The target is a twin-arginine translocation pathway signal protein from Pseudomonadota.

Target sequence: MPKFVISRRQFCAVAAAAALARPLSAFAKPIQGPSSIEALLERARHALAIHGSRIARDDVIGLVDFGAPSHQPRFHIIELATGRAERVLVAHGRGSDPAHSGWLRSFSNQPGSKASSAGAYLTGALYEGQHGRSRRLIGLDESNSNAEARALVIHAADYVSPAMVTRFGKIGRSEGCLAVAAADRETVLDRLGPGRLIYVDKA

Starting nanobody, numbered sequentially along the chain: QVQLVESGGGLVRTGGSLRLSCAASGSDGVIVSVKWYRQAPGLQREWIATIYFDGSTEYASSVEGRFTGSRENEETVYLYLNNLEPEDTAVYYCEVSLMFDDDDYWGQGTQVTVSS

Predicted complex (target, then binder):
Amino acid sequence: MPKFVISRRQFCAVAAAAALARPLSAFAKPIQGPSSIEALLERARHALAIHGSRIARDDVIGLVDFGAPSHQPRFHIIELATGRAERVLVAHGRGSDPAHSGWLRSFSNQPGSKASSAGAYLTGALYEGQHGRSRRLIGLDESNSNAEARALVIHAADYVSPAMVTRFGKIGRSEGCLAVAAADRETVLDRLGPGRLIYVDKA
Amino acid sequence: QVQLVESGGGLVRTGGSLRLSCAASGSDGVIVSVKWYRQAPGLQREWIATIYFDGSTEYASSVEGRFTGSRENEETVYLYLNNLEPEDTAVYYCEVSLMFDDDDYWGQGTQVTVSS
């Protein structure tokens, strides 16, 4: 599992690189990763403030950047005091990417959509389900208010792995759950225990 | 469309070996994973092994050390059953997940019978 450390320099260094920007580089590969992460982290901190009465632990959060393609480790586990982060692969819902392009196209909160839904999630109880050990997710925003009714969870999935990325340039899709690789499951479930924020969006 | 071919069962004496095979064919026959289950008469279906896309494996404690799963290629997975005991008598099923198909596929099962 590739792990990255997010520093204050990484959050700010993208702005300095943009000052030297070549106009045509924006078409091929925009610098969305560090800039995208900075914007999403600010939204996540805002969500912590809004939902503070429900979020018992704010030292470690999850941050899912669905603006990045599925082949990138885009589920960030961030220690807020230090800026230290781990990044893992995570699938988006098939209803969010019907063509299986590897890119999320849209969010939906609708039951039966099989789509990912954006917003703040509260991590809930751990249980043993059809996919093994899984973490329940509670939607805190109107955009994901159906998370419990849709049975959205964090779980491991066979269709998420570095080998899939190497072979296909993308991973499989869930039905809206946050599906991670089996190799990453224990780390994700342990670091994002109950009472924590996972913020899901795209910049 | 995908066609699943399951084979390799049969009758064997205690201590014997068999090789079960689970193969997907057709335009979308790229196997993501295979899960092997077995069901003895009167018992609940038991998960026994998983073979992942990268070739890594997991086993139930009841078969670890005796059964070995392997990927032959993207379309074919084997389960080697070694040192078979009468308690291994069951119908063995593979459940196949495919990269380009939204459905999981089940074989009809293959009988393994271990005589004492």

All structures and changes in binding described here were computed, and none was measured.

## Trial 1: Leu98Gly/Met99Phe

The CDR3 double mutation Leu98Gly/Met99Phe left predicted binding about the same as in the parent, the best design so far and at this point the starting nanobody. Neither leucine nor glycine at position 98 made steady contact with the target. Met99 had rested against the target's His100, Met164, Phe168 and Lys170, and Phe99 kept all of these while adding Ile171.

Nearby, the binder's Phe100 left target Phe168 and gained a backbone hydrogen bond to Arg173, while the salt bridge to target Arg94 passed from Asp102 to Asp101. The loop seemed to have traded contacts without a net gain, and the parent was kept.

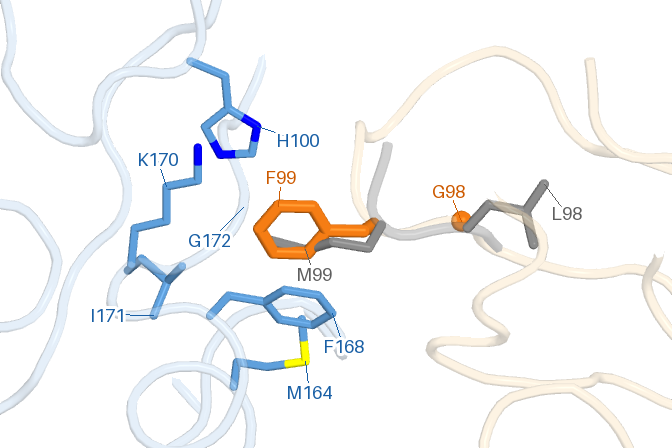
Leu98Gly/Met99Phe near target His100, Met164, Phe168, Lys170 and Ile171, with old side chains in gray, new ones in orange and target residues in blue. In every panel, a dashed line is a polar contact in that particular model; some don't hold up in repeat predictions, and the text doesn't count them.

## Trial 2: Asp54Gly

Asp54Gly, in CDR2, gave a poorer predicted binder and was dropped. Asp54 had only grazed the target's Ala163, and the variant could not be placed reliably on the target. So faint a contact does not explain the loss. Glycine may have loosened the loop carrying the binder's Phe53, which lay against target Ala163, Met164, Arg167 and Phe168.

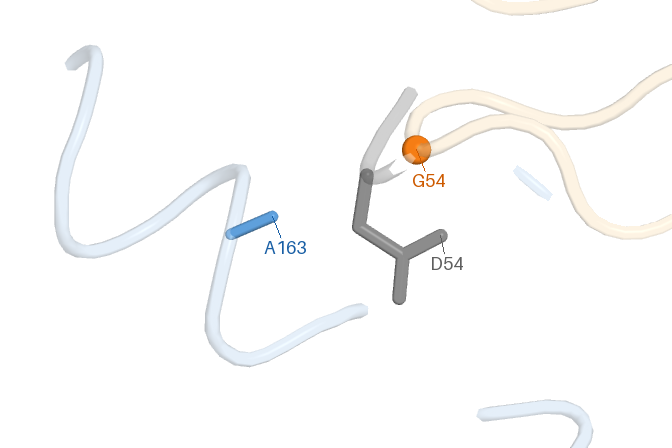
Asp54Gly beside target Ala163.

## Trial 3: Ser33Tyr/Lys35His

With Ser33Tyr/Lys35His in CDR1, the nanobody became a far poorer predicted binder. Both original residues had engaged the target's Asp158, Ser33 through a hydrogen bond and close packing, and Lys35 through a salt bridge. The variant had no dependable pose.

Tyrosine is much bulkier than serine, and histidine is shorter than lysine and mostly uncharged, so either could have disturbed the polar contacts around the carboxylate. Their separate effects could not be told apart, and neither was kept.

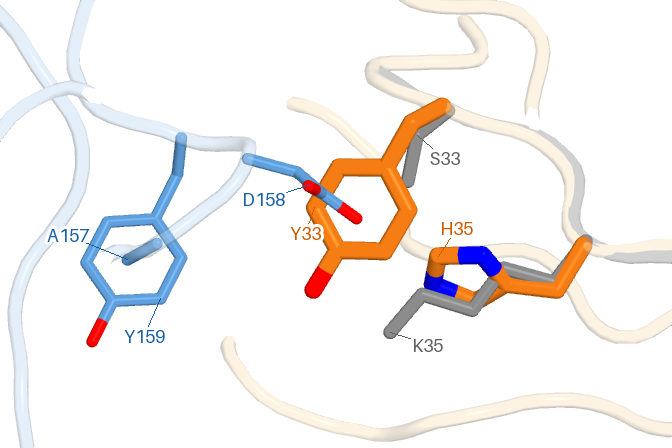
Ser33Tyr/Lys35His laid onto the parent's pose, with target Ala157, Asp158 and Tyr159.

## Trial 4: Val30Ile

Val30Ile, also in CDR1, produced neither a better nor a poorer predicted binder. Valine had leaned on the target's Phe168, and isoleucine did the same in a shifted pose. Both are branched and nonpolar, which suits an aromatic ring, but the extra carbon found no new partner. Val30 stayed.

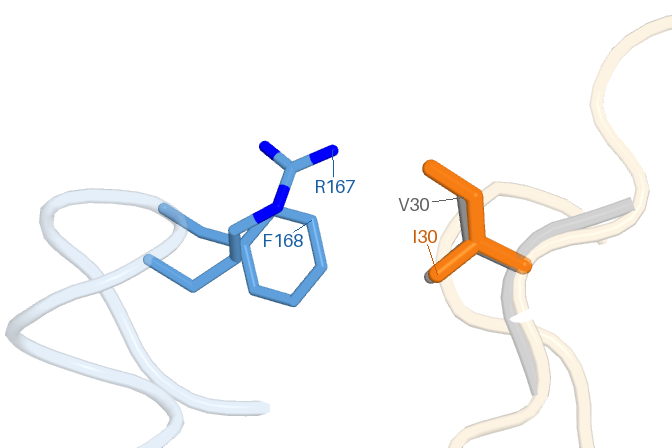
Val30Ile near target Arg167 and Phe168, with the parent laid onto the new pose.

## Trial 5: Lys35Gly

The Lys35Gly variant was a poorer predicted binder than the parent. Glycine removed the side chain that had formed a salt bridge with target Asp158, and the complex could no longer be modelled with confidence. Together with trial 3, this suggested that Asp158 favored a positive partner, although glycine could also have destabilized the nanobody locally. Lys35 was retained.

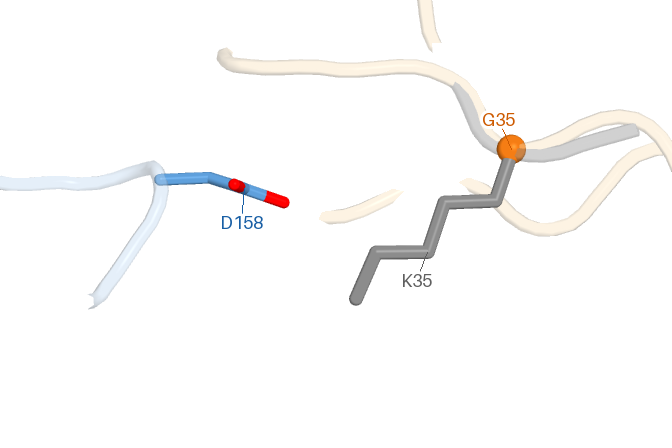
Lys35Gly laid onto the parent's pose, with target Asp158.

## Trial 6: Leu98Thr/Phe100Tyr

Leu98Thr/Phe100Tyr in CDR3 yielded a better predicted binder, which became the parent. Leu98 had lacked a steady partner, whereas Thr98 brushed the target's Tyr159. Phe100 had packed against target Phe168, but in the shifted pose Tyr100 instead made a backbone hydrogen bond to target Arg94.

Both mutations made the loop more polar and may have helped it settle differently. Because that hydrogen bond involved backbone, it was no evidence of a role for the new hydroxyl group. Neither mutation could be credited alone.

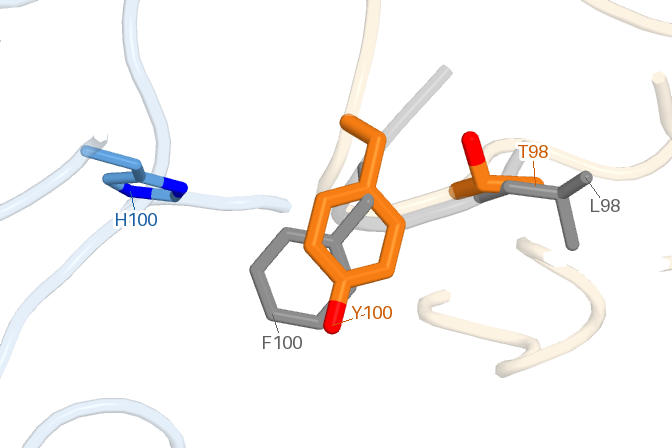
Leu98Thr/Phe100Tyr near target His100, with the previous parent laid onto the new pose.

## Trial 7: Ser33Asn/Met99Arg

Combining Ser33Asn in CDR1 with Met99Arg in CDR3 made a much poorer predicted binder, and the pair was rejected. Ser33 had been hydrogen-bonded to target Asp158, and Met99 had lain against target His100, Met164, Phe168 and Lys170. No reliable pose emerged to show what the replacements did.

Asparagine can donate hydrogen bonds, but it is larger than serine and may not have fitted beside Asp158. Arginine brought a charge to a largely nonpolar contact. This trial alone could not say which mattered.

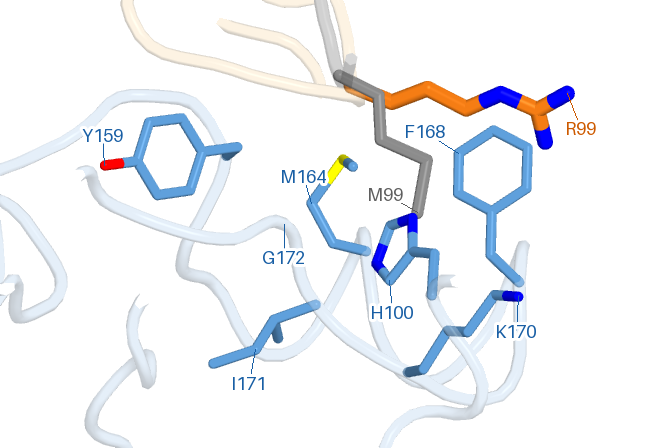
Met99Arg, one of the two mutations, with target His100, Met164, Phe168 and Lys170.

## Trial 8: Tyr52Leu

Predicted binding was essentially unchanged by Tyr52Leu in CDR2. The tyrosine had packed against target Asp158, while the smaller leucine hardly reached it and the pose moved. Neither side chain offers a charge to pair with a carboxylate, and the ring's contact apparently contributed little. The parent kept Tyr52.

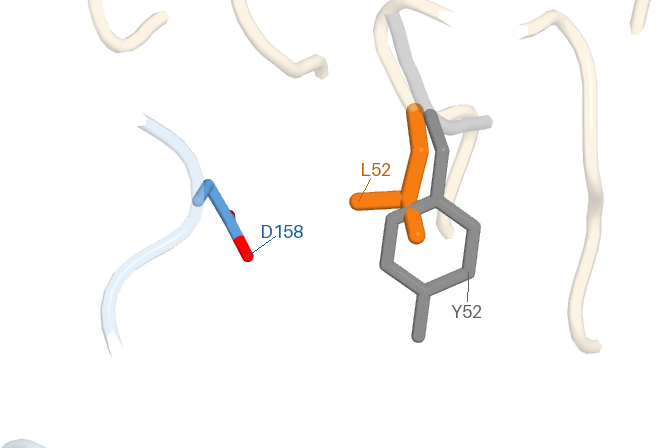
Tyr52Leu beside target Asp158.

## Trial 9: Met99Phe

Met99Phe on its own gave about as good a predicted binder as the parent. As in trial 1, phenylalanine preserved methionine's contacts with target His100, Met164, Phe168 and Lys170 and also reached Ile171, here with a shift in pose. The patch evidently had room for a ring, but wider coverage brought no predicted benefit, so the mutation was not adopted.

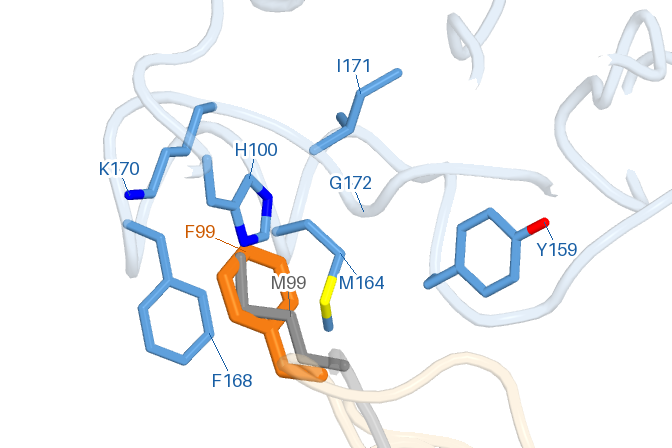
Met99Phe among target His100, Met164, Phe168, Lys170 and Ile171.

## Trial 10: Val32Ala

Val32Ala in CDR1 made the nanobody a better predicted binder and was carried forward. In the parent, Val32 had touched target Asp158 and Met164, whereas Ala32 touched Asp158 and Tyr159. The pose shifted, and the binder's Asp102 also came to rest against Tyr159.

Trimming the branched side chain probably let the nanobody seat itself more comfortably against this target loop. A smaller residue can help when it lets other parts of the binder reach the surface.

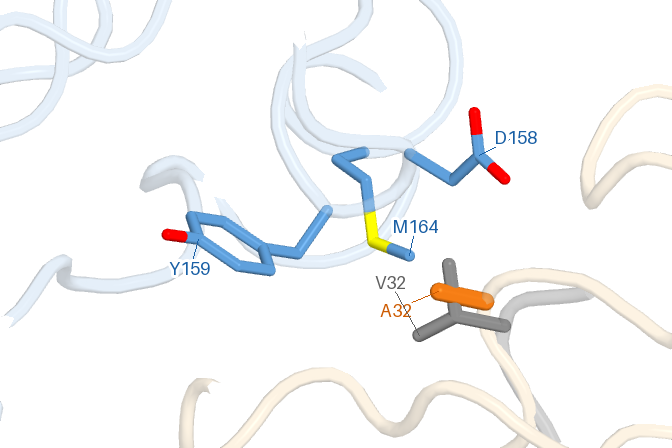
Val32Ala with target Asp158, Tyr159 and Met164.

## Trial 11: Thr98Leu/Met99Leu

A far poorer predicted binder resulted from Thr98Leu/Met99Leu, and both mutations were discarded. Position 98 skimmed target Tyr159 as either threonine or leucine. The visible change was at position 99, where methionine had by now spanned target His100, Met164, Phe168, Lys170 and Ile171, and leucine reached only Met164 and Phe168.

The shorter, branched leucine may have fitted poorly and offered nothing in return for the lost contacts. However, Thr98Leu also undid part of trial 6, so the decline could have come from either position.

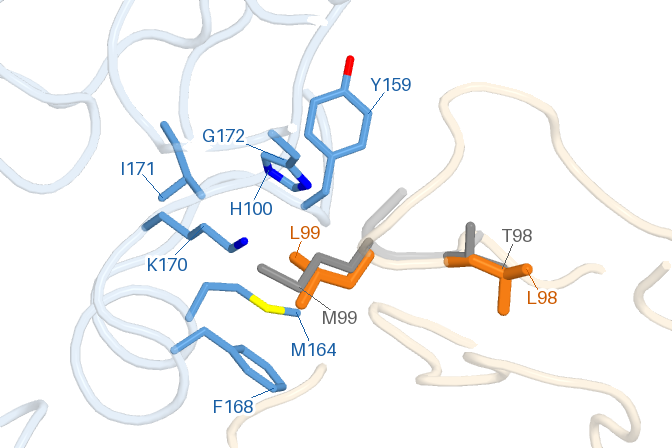
Thr98Leu/Met99Leu near target His100, Tyr159, Met164, Phe168, Lys170 and Ile171.

## Trial 12: Tyr52Arg/Met99Arg

Tyr52Arg/Met99Arg gave a better predicted binder and supplied the next parent. Tyr52 had simply packed on target Asp158, while Arg52 kept that contact and added a salt bridge, a natural match for the carboxylate. Arg99 touched target Met164 and Phe168, as arginine's long nonpolar stem allows, but gave up methionine's contacts with His100, Lys170 and Ile171.

The rest of CDR3 adjusted. The binder's Tyr100 left target His100, and its backbone hydrogen bond with target Arg173 became one between the two main chains. Binder Asp103 gained a salt bridge to target Arg94. These polar contacts may have outweighed the lost packing, though the two mutations were not separated here. Since Arg99 was tolerated, Ser33Asn became the likelier cause of the decline in trial 7, albeit in a different parent.

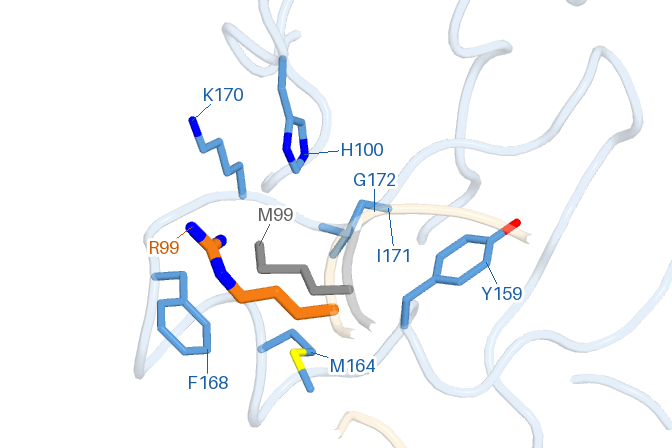
Met99Arg, one of the two mutations, with target His100, Met164, Phe168, Lys170 and Ile171.

## Trial 13: Phe53Trp

The CDR2 mutation Phe53Trp led to a much poorer predicted binder. Phe53 had nestled against Ala163, Met164, Arg167 and Phe168 on a target helix, and with tryptophan no trustworthy pose was found. The larger double ring probably did not fit a site that phenylalanine already filled, so Phe53 remained.

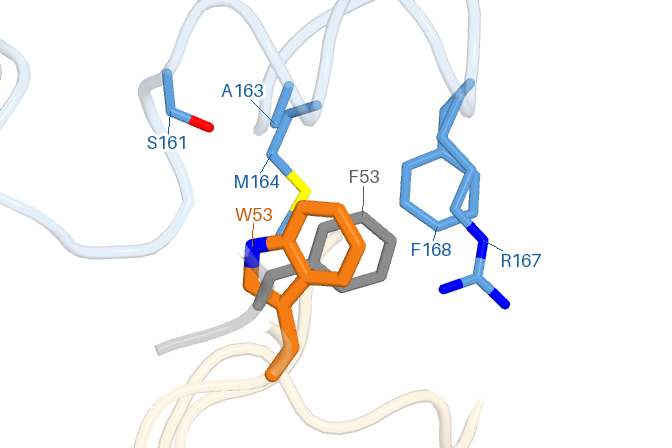
Phe53Trp with target Ala163, Met164, Arg167 and Phe168.

## Trial 14: Asp104Thr

Asp104Thr in CDR3 produced a better predicted binder, which replaced the parent. Neither residue made steady contact with the target, so the contacts did not explain the gain. Asp104 had ended a run of four aspartates, and removing its charge may have eased repulsion within the loop.

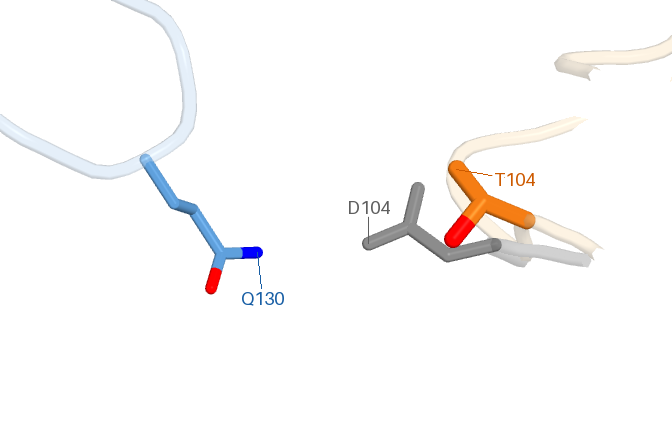
Asp104Thr with target Gln130.

## Trial 15: Arg99Met/Tyr100Phe

Arg99Met/Tyr100Phe, which restored two starting residues, was a poorer predicted binder and was set aside. Met99 added target Lys170 to the Met164 and Phe168 contacts that arginine had made. Phe100 packed against target His100 and had a backbone hydrogen bond to Arg173, but lacked the bond between main chains that Tyr100 had formed. The binder's Asp102 also lost touch with target His131. Extra packing apparently did not make up for the altered loop contacts.

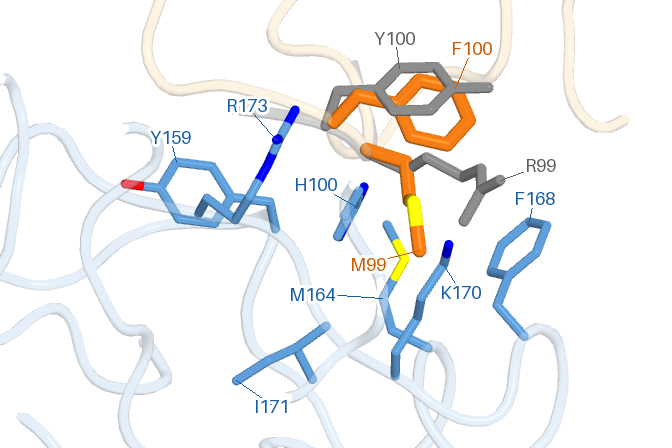
Arg99Met/Tyr100Phe with target His100, Met164, Phe168, Lys170 and Arg173.

## Trial 16: Arg99Met

Arg99Met alone also gave a poorer predicted binder, so Arg99 stayed. Methionine regained target His100, Lys170 and Ile171 in addition to Met164 and Phe168. Yet binder Tyr100 exchanged its main-chain pairing with target Arg173 for a different backbone hydrogen bond, and Asp103 lost its salt bridge to target Arg94. Binder Asp102 swapped packing on target His131 for a hydrogen bond to it.

This trial isolated position 99 and showed that arginine was favored over methionine in this parent, despite touching less of the target. Its advantage probably lay in how it arranged the rest of CDR3.

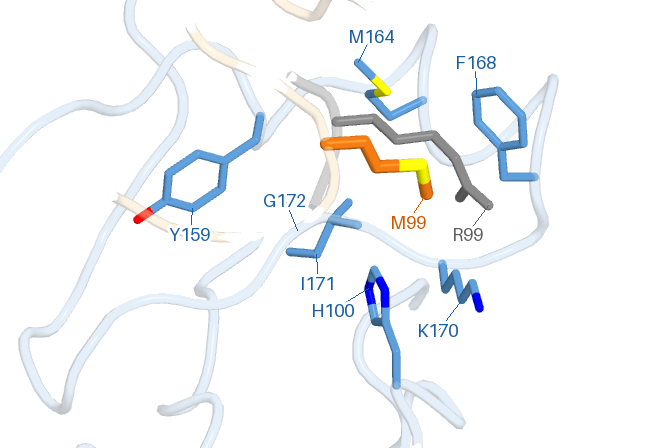
Arg99Met among target His100, Met164, Phe168, Lys170 and Ile171.

## The final design and what the target favors

The best design came from trial 14 and carried Val32Ala/Tyr52Arg/Leu98Thr/Met99Arg/Phe100Tyr/Asp104Thr. It was a far better predicted binder than the starting nanobody, with a confidently modelled interface.

Final sequence: QVQLVESGGGLVRTGGSLRLSCAASGSDGVIASVKWYRQAPGLQREWIATIRFDGSTEYASSVEGRFTGSRENEETVYLYLNNLEPEDTAVYYCEVSTRYDDDTYWGQGTQVTVSS

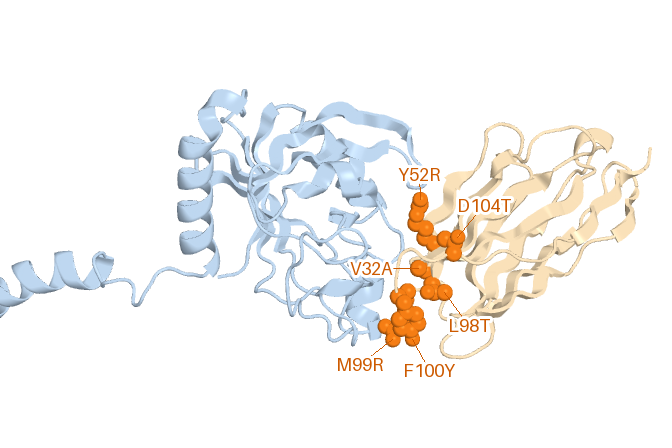
The final complex, with the target in pale blue, the binder in pale orange and the side chains that differ from the start as orange spheres.

Around target Asp158, the predictions favored small residues and positive charge: alanine at binder position 32, serine at 33 for its hydrogen bond, and arginine at 52 for a salt bridge, although Arg52 was never tested alone. Both variants that replaced Lys35 fared worse, even though its salt bridge was absent from the final model.

On the target helix bearing Met164 and Phe168, the predictions favored phenylalanine at binder position 53, valine or isoleucine at 30, and arginine at 99. The framework residue Glu74, never varied, added a salt bridge to target Arg167.

In CDR3, the favored design paired the main chain of Tyr100 with that of target Arg173. Binder Asp101 and Asp103 formed salt bridges with target Arg94, though Asp103 also lay near the like-charged Glu175. Binder Asp102 packed against target His131 and Tyr159 and hydrogen-bonded to the latter. Threonine was preferred to aspartate at position 104, and Thr98 and Tyr100 had been favored as a pair.

The predictions argued against tryptophan at binder position 53, glycine at 35 or 54, and leucines at 98 and 99 together. Larger residues at 33 were also disfavored, though tried only alongside other mutations. Overall, the predictions favored a close fit and well-placed polar contacts over added bulk.